Variants of an antibody Fv against a HicA family toxin

The target was a type II toxin-antitoxin system HicA family toxin: MPYKVKVIEKVLTSLGFEKTKKKCAHARWRHPDGRGTTVPNHGCNEIGTGLFRKILKDIYITEDDFHNLI

Starting Fv, numbered sequentially along its heavy (H:) and light (L:) chains: VH: EVQLVQSGAEVKKPGSSVKVSCKASGGTLSRYSVSWVRQAPGQGLEWMGGIFPNRGGTNYAQKFQGRVTITADESTSTAYMELSSLRSEDTAVYYCARLDLYTGLVDIWGQGTLVTVSS VL: NFMLTQPHSVSESPGKTVTISCTRSSGRIGPYMLYWYQQRPGSAPTTVIYRGNERPSGVPDRFSGSIDSSSNSASLTISGLKTEDEADYYCQSADYENAAYVFGGGTKLTVL

The predicted pose of the binder on its target:
């Protein structure tokens, strides 16, 4: 269930997102279709379930879709 | 086999609007974004905007902001592009294309819809 | 905003190899949302390269894509040219800052 930030970043990259802005502990990730989300900068840290679900909601994919991409 | 089938050619007067449809025949749009691209006679391709049918996010090229509206109907797997305040320079073939959100592949283009704007 | 610059036309003989360039004027050209499209006269475009160097199913392996970071450009290379390859070719790249896509101006390939 909980995933490391590096796993989230790899999936975002494979979906065509890029990190466009970095603020302190978080970075903004953007897609050319207008989607965007915010992800913590600490690659080895795990993302809590609440933040993970928010990220999936922001990028319009299901948890099953996410699993199929890793 | 999935196809994107677009509505037929239209002839319009300046100042009017046009709405072009793009239907996924034999498939779905639920995991795809749809882009609209136009091509004036003898000219190159120009991106206009796109939509996520699920949850309805849209995005428009700055040139068309305020004149273009892109919508989708998930129940019929159909995307629409409406362009208002038409001018003669809007005469073009209008294409839809879908992008697979998993792979990034733009796998299917519609056949194109000729819109002619003449006074 | 940025521009993608392509040569207006290129020509080459059947069986030879041609390379079409696509140079991005500002910001880094990256592979993920980078495409090449083929458009034969009177037809809709079709995708021949996506993600900078990947081929959709059904596209012959004589089509290949590459990126040169030093010149901030992408290239489409077509080897073993056939007369059926005569078409217009467009690159497309993402504008992440403005949430948009940009097309190159297009290149007419003539196979002589």
């Amino acid at each position: 269930m909980p995933y490391k930030v590096k796993v989230i970043e790899k999936v975002l990259t494979s979906l065509g997102f890029e990190k466009t802005k970095k603020k302190c502990a978080h970075a903004r990730w953007r897609h050319p279709d207008g989607r965007g989300t915010t992800v913590p900068n600490h690659g080895c840290n795990e993302i809590g379930t609440g933040l993970f679900r928010k990220i999936l909601k922001d990028i319009y994919i299901t948890e099953d879709d996410f699993h199929n991409l890793i | 086999e999935v196809q994107l089938v677009q509505s037929g050619a239209e002839v319009k007067k300046p100042g009017s609007s046009v709405k072009v449809s793009c239907k996924a025949s034999g498939g779905t749009l639920s995991r795809y974004s749809v882009s609209w691209v136009r091509q004036a006679p003898g000219q190159g391709l120009e991106w206009m905007g796109g939509i996520f049918p699920n949850r309805g996010g849209t995005n428009y090229a700055q040139k068309f902001q305020g004149r273009v509206t892109i919508t989708a109907d998930e129940s019929t797997s159909t995307a629409y592009m409406e362009l208002s305040s038409l001018r003669s320079e809007d005469t073009a073939v209008y294409y839809c294309a879908r992008l697979d959100l998993y792979t990034g592949l733009v796998d299917i283009w519609g056949q194109g819809t000729l819109v002619t704007v003449s006074s | 905003n940025f521009m993608l610059t392509q040569p207006h036309s290129v020509s080459e003989s059947p069986g030879k190899t041609v390379t079409i360039s696509c140079t991005r004027s500002s910001g880094r050209i990256g592979p993920y949302m980078l495409y090449w499209y083929q458009q034969r006269p009177g037809s809709a475009p079709t995708t021949v390269i996506y993600r900078g160097n990947e081929r959709p199913s059904g596209v012959p392996d004589r089509f290949s894509g590459s990126i040169d970071s030093s010149s901030n450009s992408a290239s489409l290379t077509i080897s073993g040219l056939k007369t059926e390859d005569e078409a217009d070719y467009y690159c497309q790249s993402a504008d992440y800052e403005n949430a948009a896509y940009v097309f190159g101006g297009g290149t007419k390939l003539t196979v002589l």

All structures and binding outcomes were computed predictions, not measurements.

The predicted affinity of the H:F52G variant came out about even with the starting design, which remained the running best. H:Phe52 in CDR-H2 had rested against target Asp33, Arg35 and Tyr60, whereas glycine only grazed Asp33. H:Ser33, H:Pro53 and H:Leu101 picked up contacts with these target residues, possibly compensating, although H:Arg55, H:Asn59 and H:Tyr102 lost interactions.

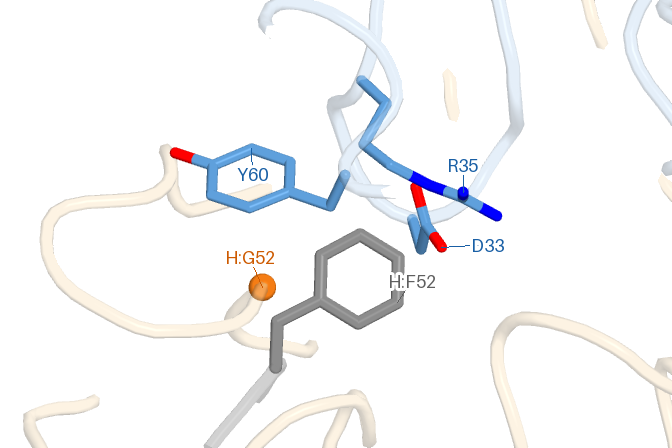
H:F52G with target Asp33, Arg35 and Tyr60; close-ups show the old side chain in gray, the new in orange and target residues in blue. Each close-up shows one of several predicted models, with close polar atoms joined by dashes; the text counts only contacts that most of the models share.

Modelled binding was examined for L:R28Y, and the result was near parity with the running best, so the swap was not kept. Arginine and tyrosine alike only brushed target Glu18, suggesting that this CDR-L1 position was peripheral.

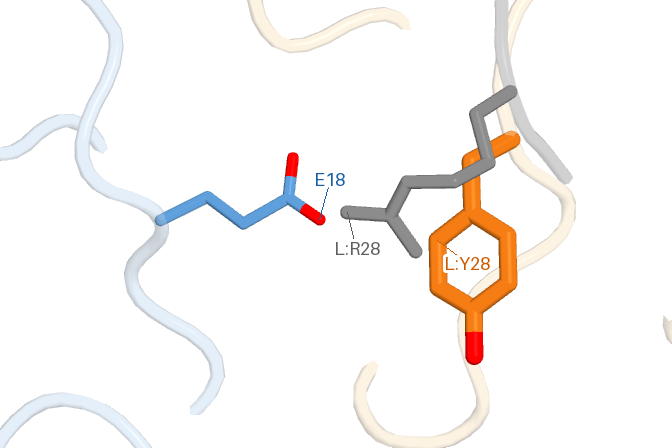
L:R28Y with target Glu18.

If tested, H:N54I+L:E97D was expected to come out ahead of the running best, and both swaps were carried forward. Neither original residue had held a steady target contact. H:Ile54 in CDR-H2 now laid its hydrophobic side chain against target Tyr60, and L:Asp97 in CDR-L3 formed a salt bridge with target Arg30. H:Arg55 and H:Asn59 gained hydrogen bonds to the target Asp33 backbone, while L:Ala100 lost its backbone bond to target Pro32. This comparison could not apportion credit between the swaps.

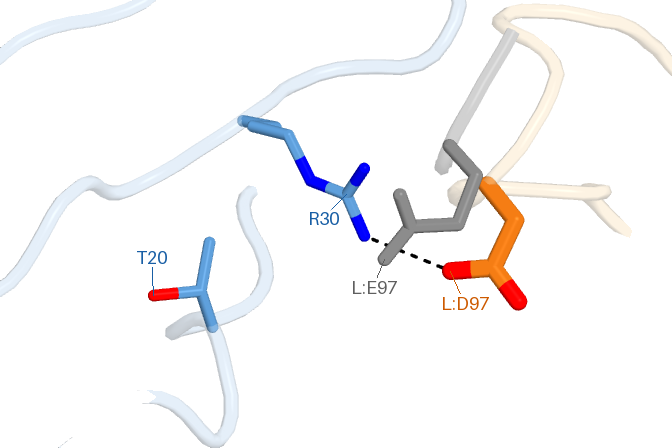
L:E97D with target Thr20 and Arg30.

The computed affinity of H:Y102L came out ahead, making it the running best. In CDR-H3, tyrosine had contacted target Asp65 and Leu69; leucine lay against Ile61 and Asp65. H:Arg31 gained a salt bridge to target Asp65, while H:Arg55 lost its bond to the target backbone. The smaller aliphatic side chain may have fitted better beside the target helix.

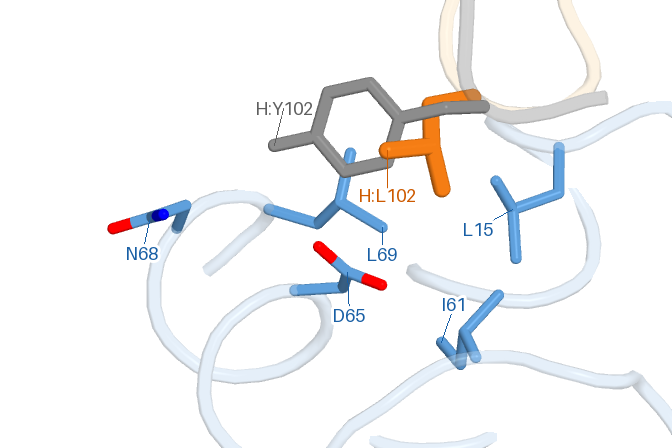
H:Y102L with target Leu15, Ile61, Asp65, Asn68 and Leu69.

For H:L102P, the predicted result was a large loss of binding relative to the running best. Proline still touched target Ile61 and Asp65, but L:Arg51 lost its hydrogen bond to target Ser14, and L:Tyr96 its packing against target Arg30 and His31. Proline restricts the backbone and may have reshaped CDR-H3 enough to unsettle the light chain. Leucine was retained.

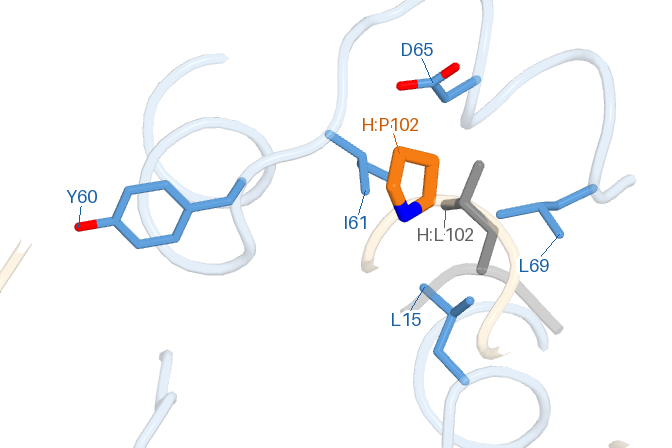
H:L102P with target Leu15, Tyr60, Ile61, Asp65 and Leu69.

L:Y96M was expected to fall behind the running best and was dropped. L:Tyr96 in CDR-L3 had hydrogen-bonded to the target Gly16 backbone while covering Gly16 to Glu18 and Arg30 to Pro32. Methionine, lacking the ring and hydroxyl, gave up the bond and the packing against Gly16 and Phe17. L:Tyr32 and L:Arg51 also lost their hold on the target helix around Ser14, which new heavy-chain contacts apparently did not offset.

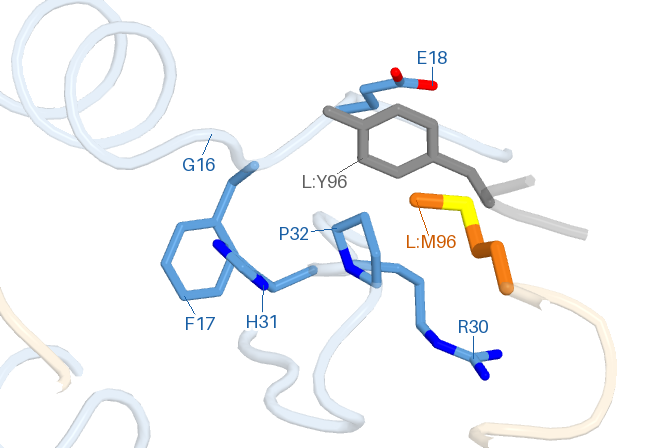
L:Y96M with target Gly16, Phe17, Glu18, Arg30, His31 and Pro32.

Set against the running best, the modelled affinity of L:Y96N came out far behind, and tyrosine stayed. Asparagine hydrogen-bonded to target Glu18 but covered only Glu18 and Pro32, and the neighbouring L:Asp97 salt bridge disappeared. Together with the methionine result, this suggested that broad coverage of the patch mattered more than a replacement hydrogen bond.

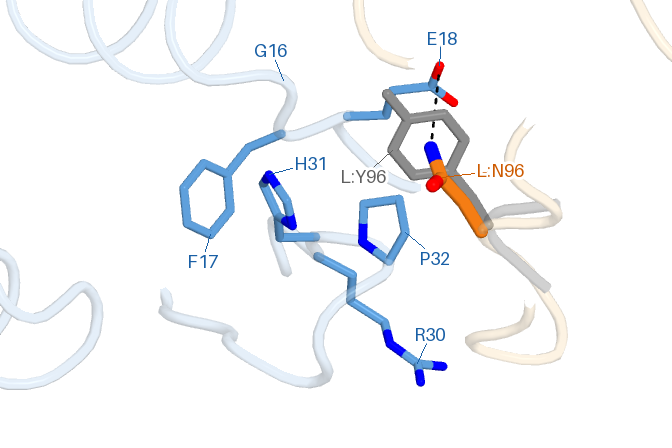
L:Y96N with target Gly16, Phe17, Glu18, Arg30, His31 and Pro32.

Binding was computed for L:G30N, and the result was a gain over the running best. Glycine had made no lasting contact from CDR-L1, whereas asparagine hydrogen-bonded to target Glu18, with no other contacts changing. An amide is a good donor to a carboxylate, which plausibly explained the gain. The swap was carried forward.

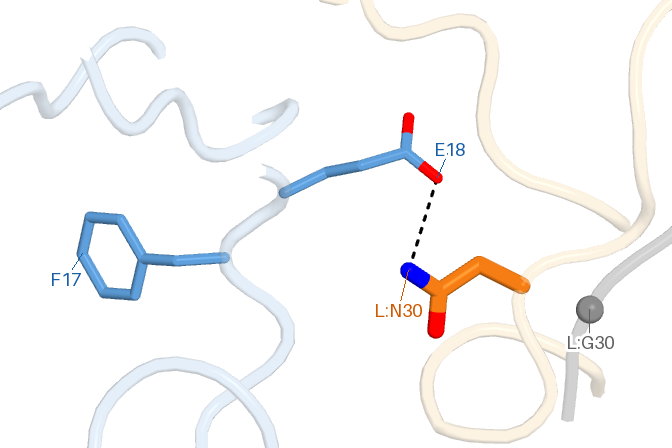
L:G30N with target Phe17 and Glu18.

H:L29F was predicted to bind about level with the running best and was not adopted. Neither residue engaged the target steadily from this CDR-H1 position, and added packing of L:Met33 against target Pro32 brought no evident benefit.

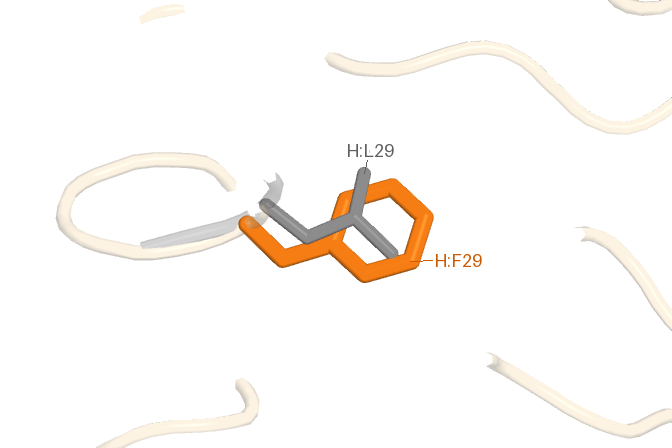
H:L29F, with no target residue near enough to be drawn.

The predicted affinity of L:R51L came out behind the running best, so arginine was kept. L:Arg51 in CDR-L2 had hydrogen-bonded to the backbone of target Ser14. Leucine, whose side chain has no donor, scarcely reached that residue, and L:Tyr32 also lost contact with it. A long polar side chain seemed better suited to this helix.

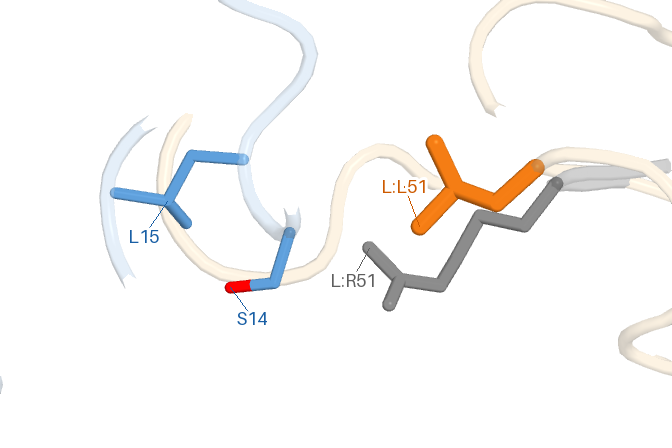
L:R51L with target Ser14 and Leu15.

For L:Y32S, modelling returned a loss of binding, and the swap was discarded. L:Tyr32 in CDR-L1 had leaned on target Thr13 and Ser14, whereas serine hydrogen-bonded to the Thr13 backbone. The ring's packing was apparently worth more than the new bond.

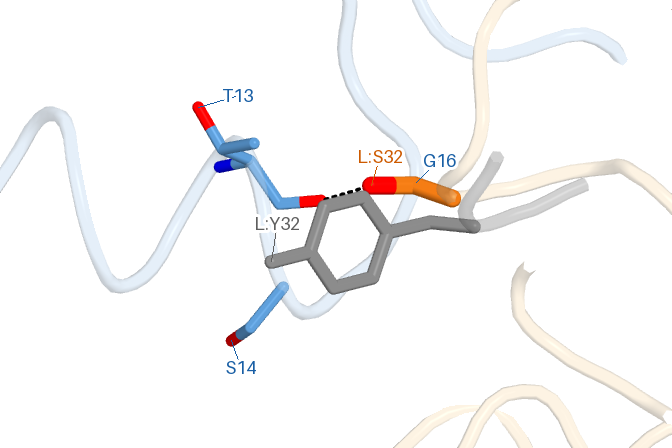
L:Y32S with target Thr13, Ser14 and Gly16.

If tested, L:N30K was expected to come out far behind the running best. Lysine replaced the hydrogen bond to target Glu18 with a salt bridge, and nothing else shifted, so the contacts did not explain the loss. Ordering and desolvating a long, charged side chain was one possible cost. Asparagine was retained.

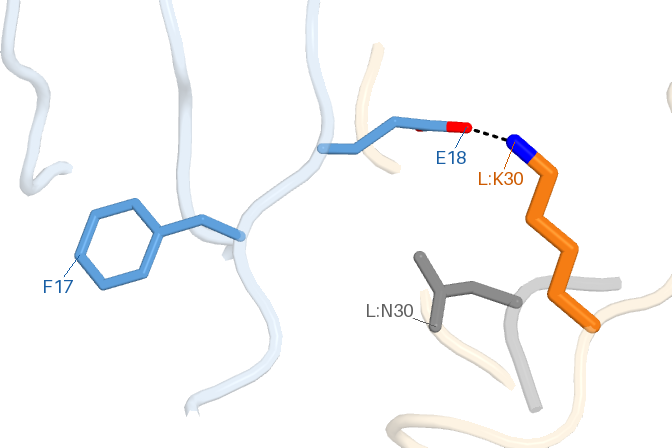
L:N30K with target Phe17 and Glu18.

The computed affinity of H:L101Y+L:Y101F came out about even, leaving the running best unchanged. H:Tyr101 in CDR-H3 kept leucine's packing against target Arg35, bonded to it through its own backbone, and hydrogen-bonded to the target Tyr60 backbone. L:Phe101 in CDR-L3 met target Pro32 as tyrosine had. The extra bonds gave no net advantage, although opposing effects of the swaps could not be excluded.

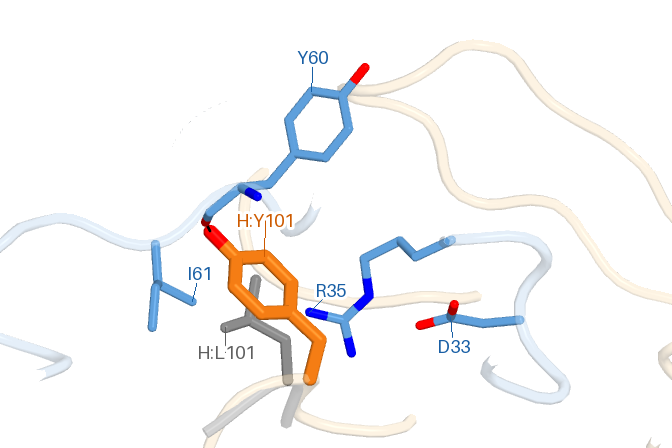
H:L101Y with target Asp33, Arg35, Tyr60 and Ile61.

Predicted binding was examined for the reversion L:D97E, and the result was a loss, so aspartate stayed. Glutamate had the same charge but forfeited the salt bridge to target Arg30, probably because its extra methylene misplaced the carboxylate. This isolated a contribution from L:Asp97, leaving that of H:Ile54 unresolved.

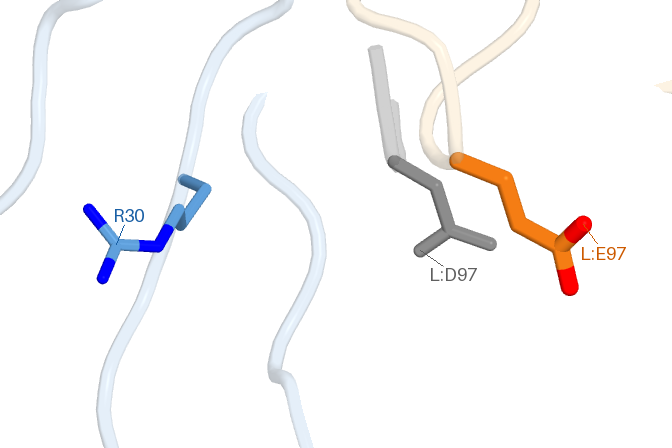
L:D97E with target Arg30.

H:F52I+H:L102Y was expected to finish roughly level with the running best, and neither swap was kept. H:Ile52 contacted target Asp33 and Arg35 in place of Arg35 and Tyr60, while H:Tyr102 traded target Ile61 for Leu69 and kept Asp65. Since leucine had earlier outperformed tyrosine, either H:Ile52 compensated or that preference depended on the surrounding sequence.

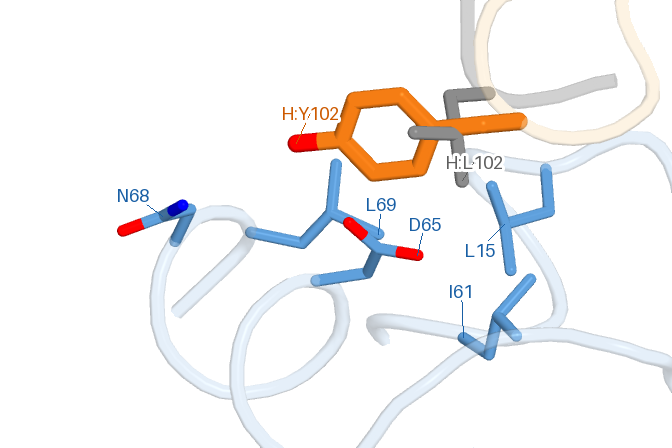
H:L102Y with target Leu15, Ile61, Asp65, Asn68 and Leu69.

The modelled affinity of H:G104L came out ahead, and the variant became the running best. Glycine in CDR-H3 had lacked a stable target contact, whereas leucine settled against target Leu15 without altering other contacts. Added burial of hydrophobic surface was the likely reason.

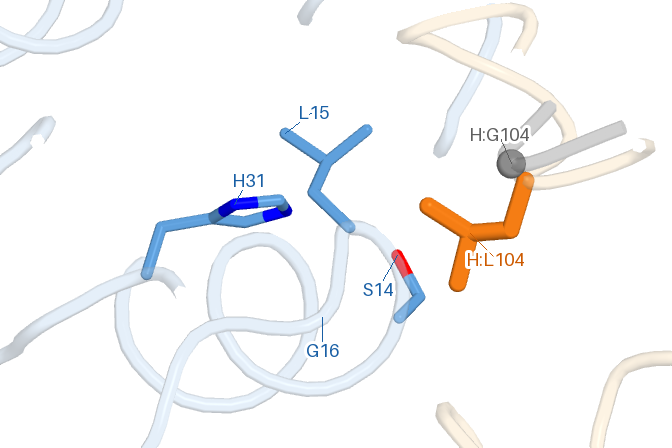
H:G104L with target Ser14, Leu15, Gly16 and His31.

The best design overall carried H:N54I+H:Y102L+H:G104L+L:G30N+L:E97D and was predicted, with a confidently modelled interface, to bind far better than the start: VH: EVQLVQSGAEVKKPGSSVKVSCKASGGTLSRYSVSWVRQAPGQGLEWMGGIFPIRGGTNYAQKFQGRVTITADESTSTAYMELSSLRSEDTAVYYCARLDLLTLLVDIWGQGTLVTVSS VL: NFMLTQPHSVSESPGKTVTISCTRSSGRINPYMLYWYQQRPGSAPTTVIYRGNERPSGVPDRFSGSIDSSSNSASLTISGLKTEDEADYYCQSADYDNAAYVFGGGTKLTVL

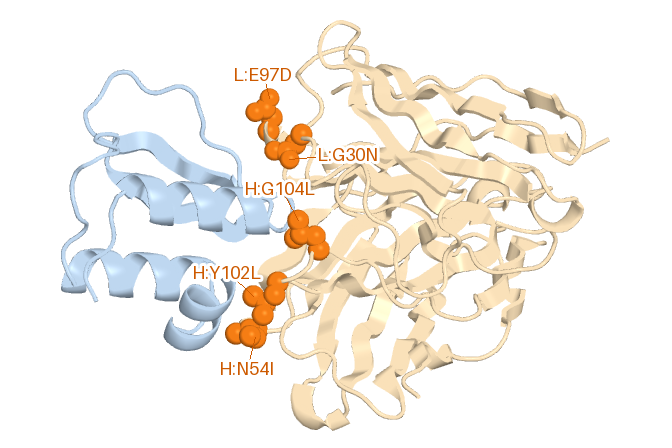
The final complex, with the target in pale blue, the binder in pale orange and side chains that differ from the start as orange spheres.

On the light chain, the predictions favored aromatic coverage by L:Tyr96 across target Gly16 to Glu18 and Arg30 to Pro32, and by L:Tyr32 at target Thr13. They also favored closely matched polar partners: L:Asn30 for target Glu18, L:Asp97 for target Arg30 and L:Arg51 for the target Ser14 backbone. On the heavy chain, they favored aliphatic packing by H:Leu104 at target Leu15 and, less consistently, H:Leu102 at target Ile61 and Asp65. H:Ile54 at target Tyr60 was supported only as part of a pair, while H:Leu29, H:Phe52 and L:Arg28 tolerated the swaps tried. The predictions argued against proline at H:102, lysine at L:30, leucine at L:51, glutamate at L:97 and smaller side chains at L:32 or L:96, even where these offered a new hydrogen bond or salt bridge.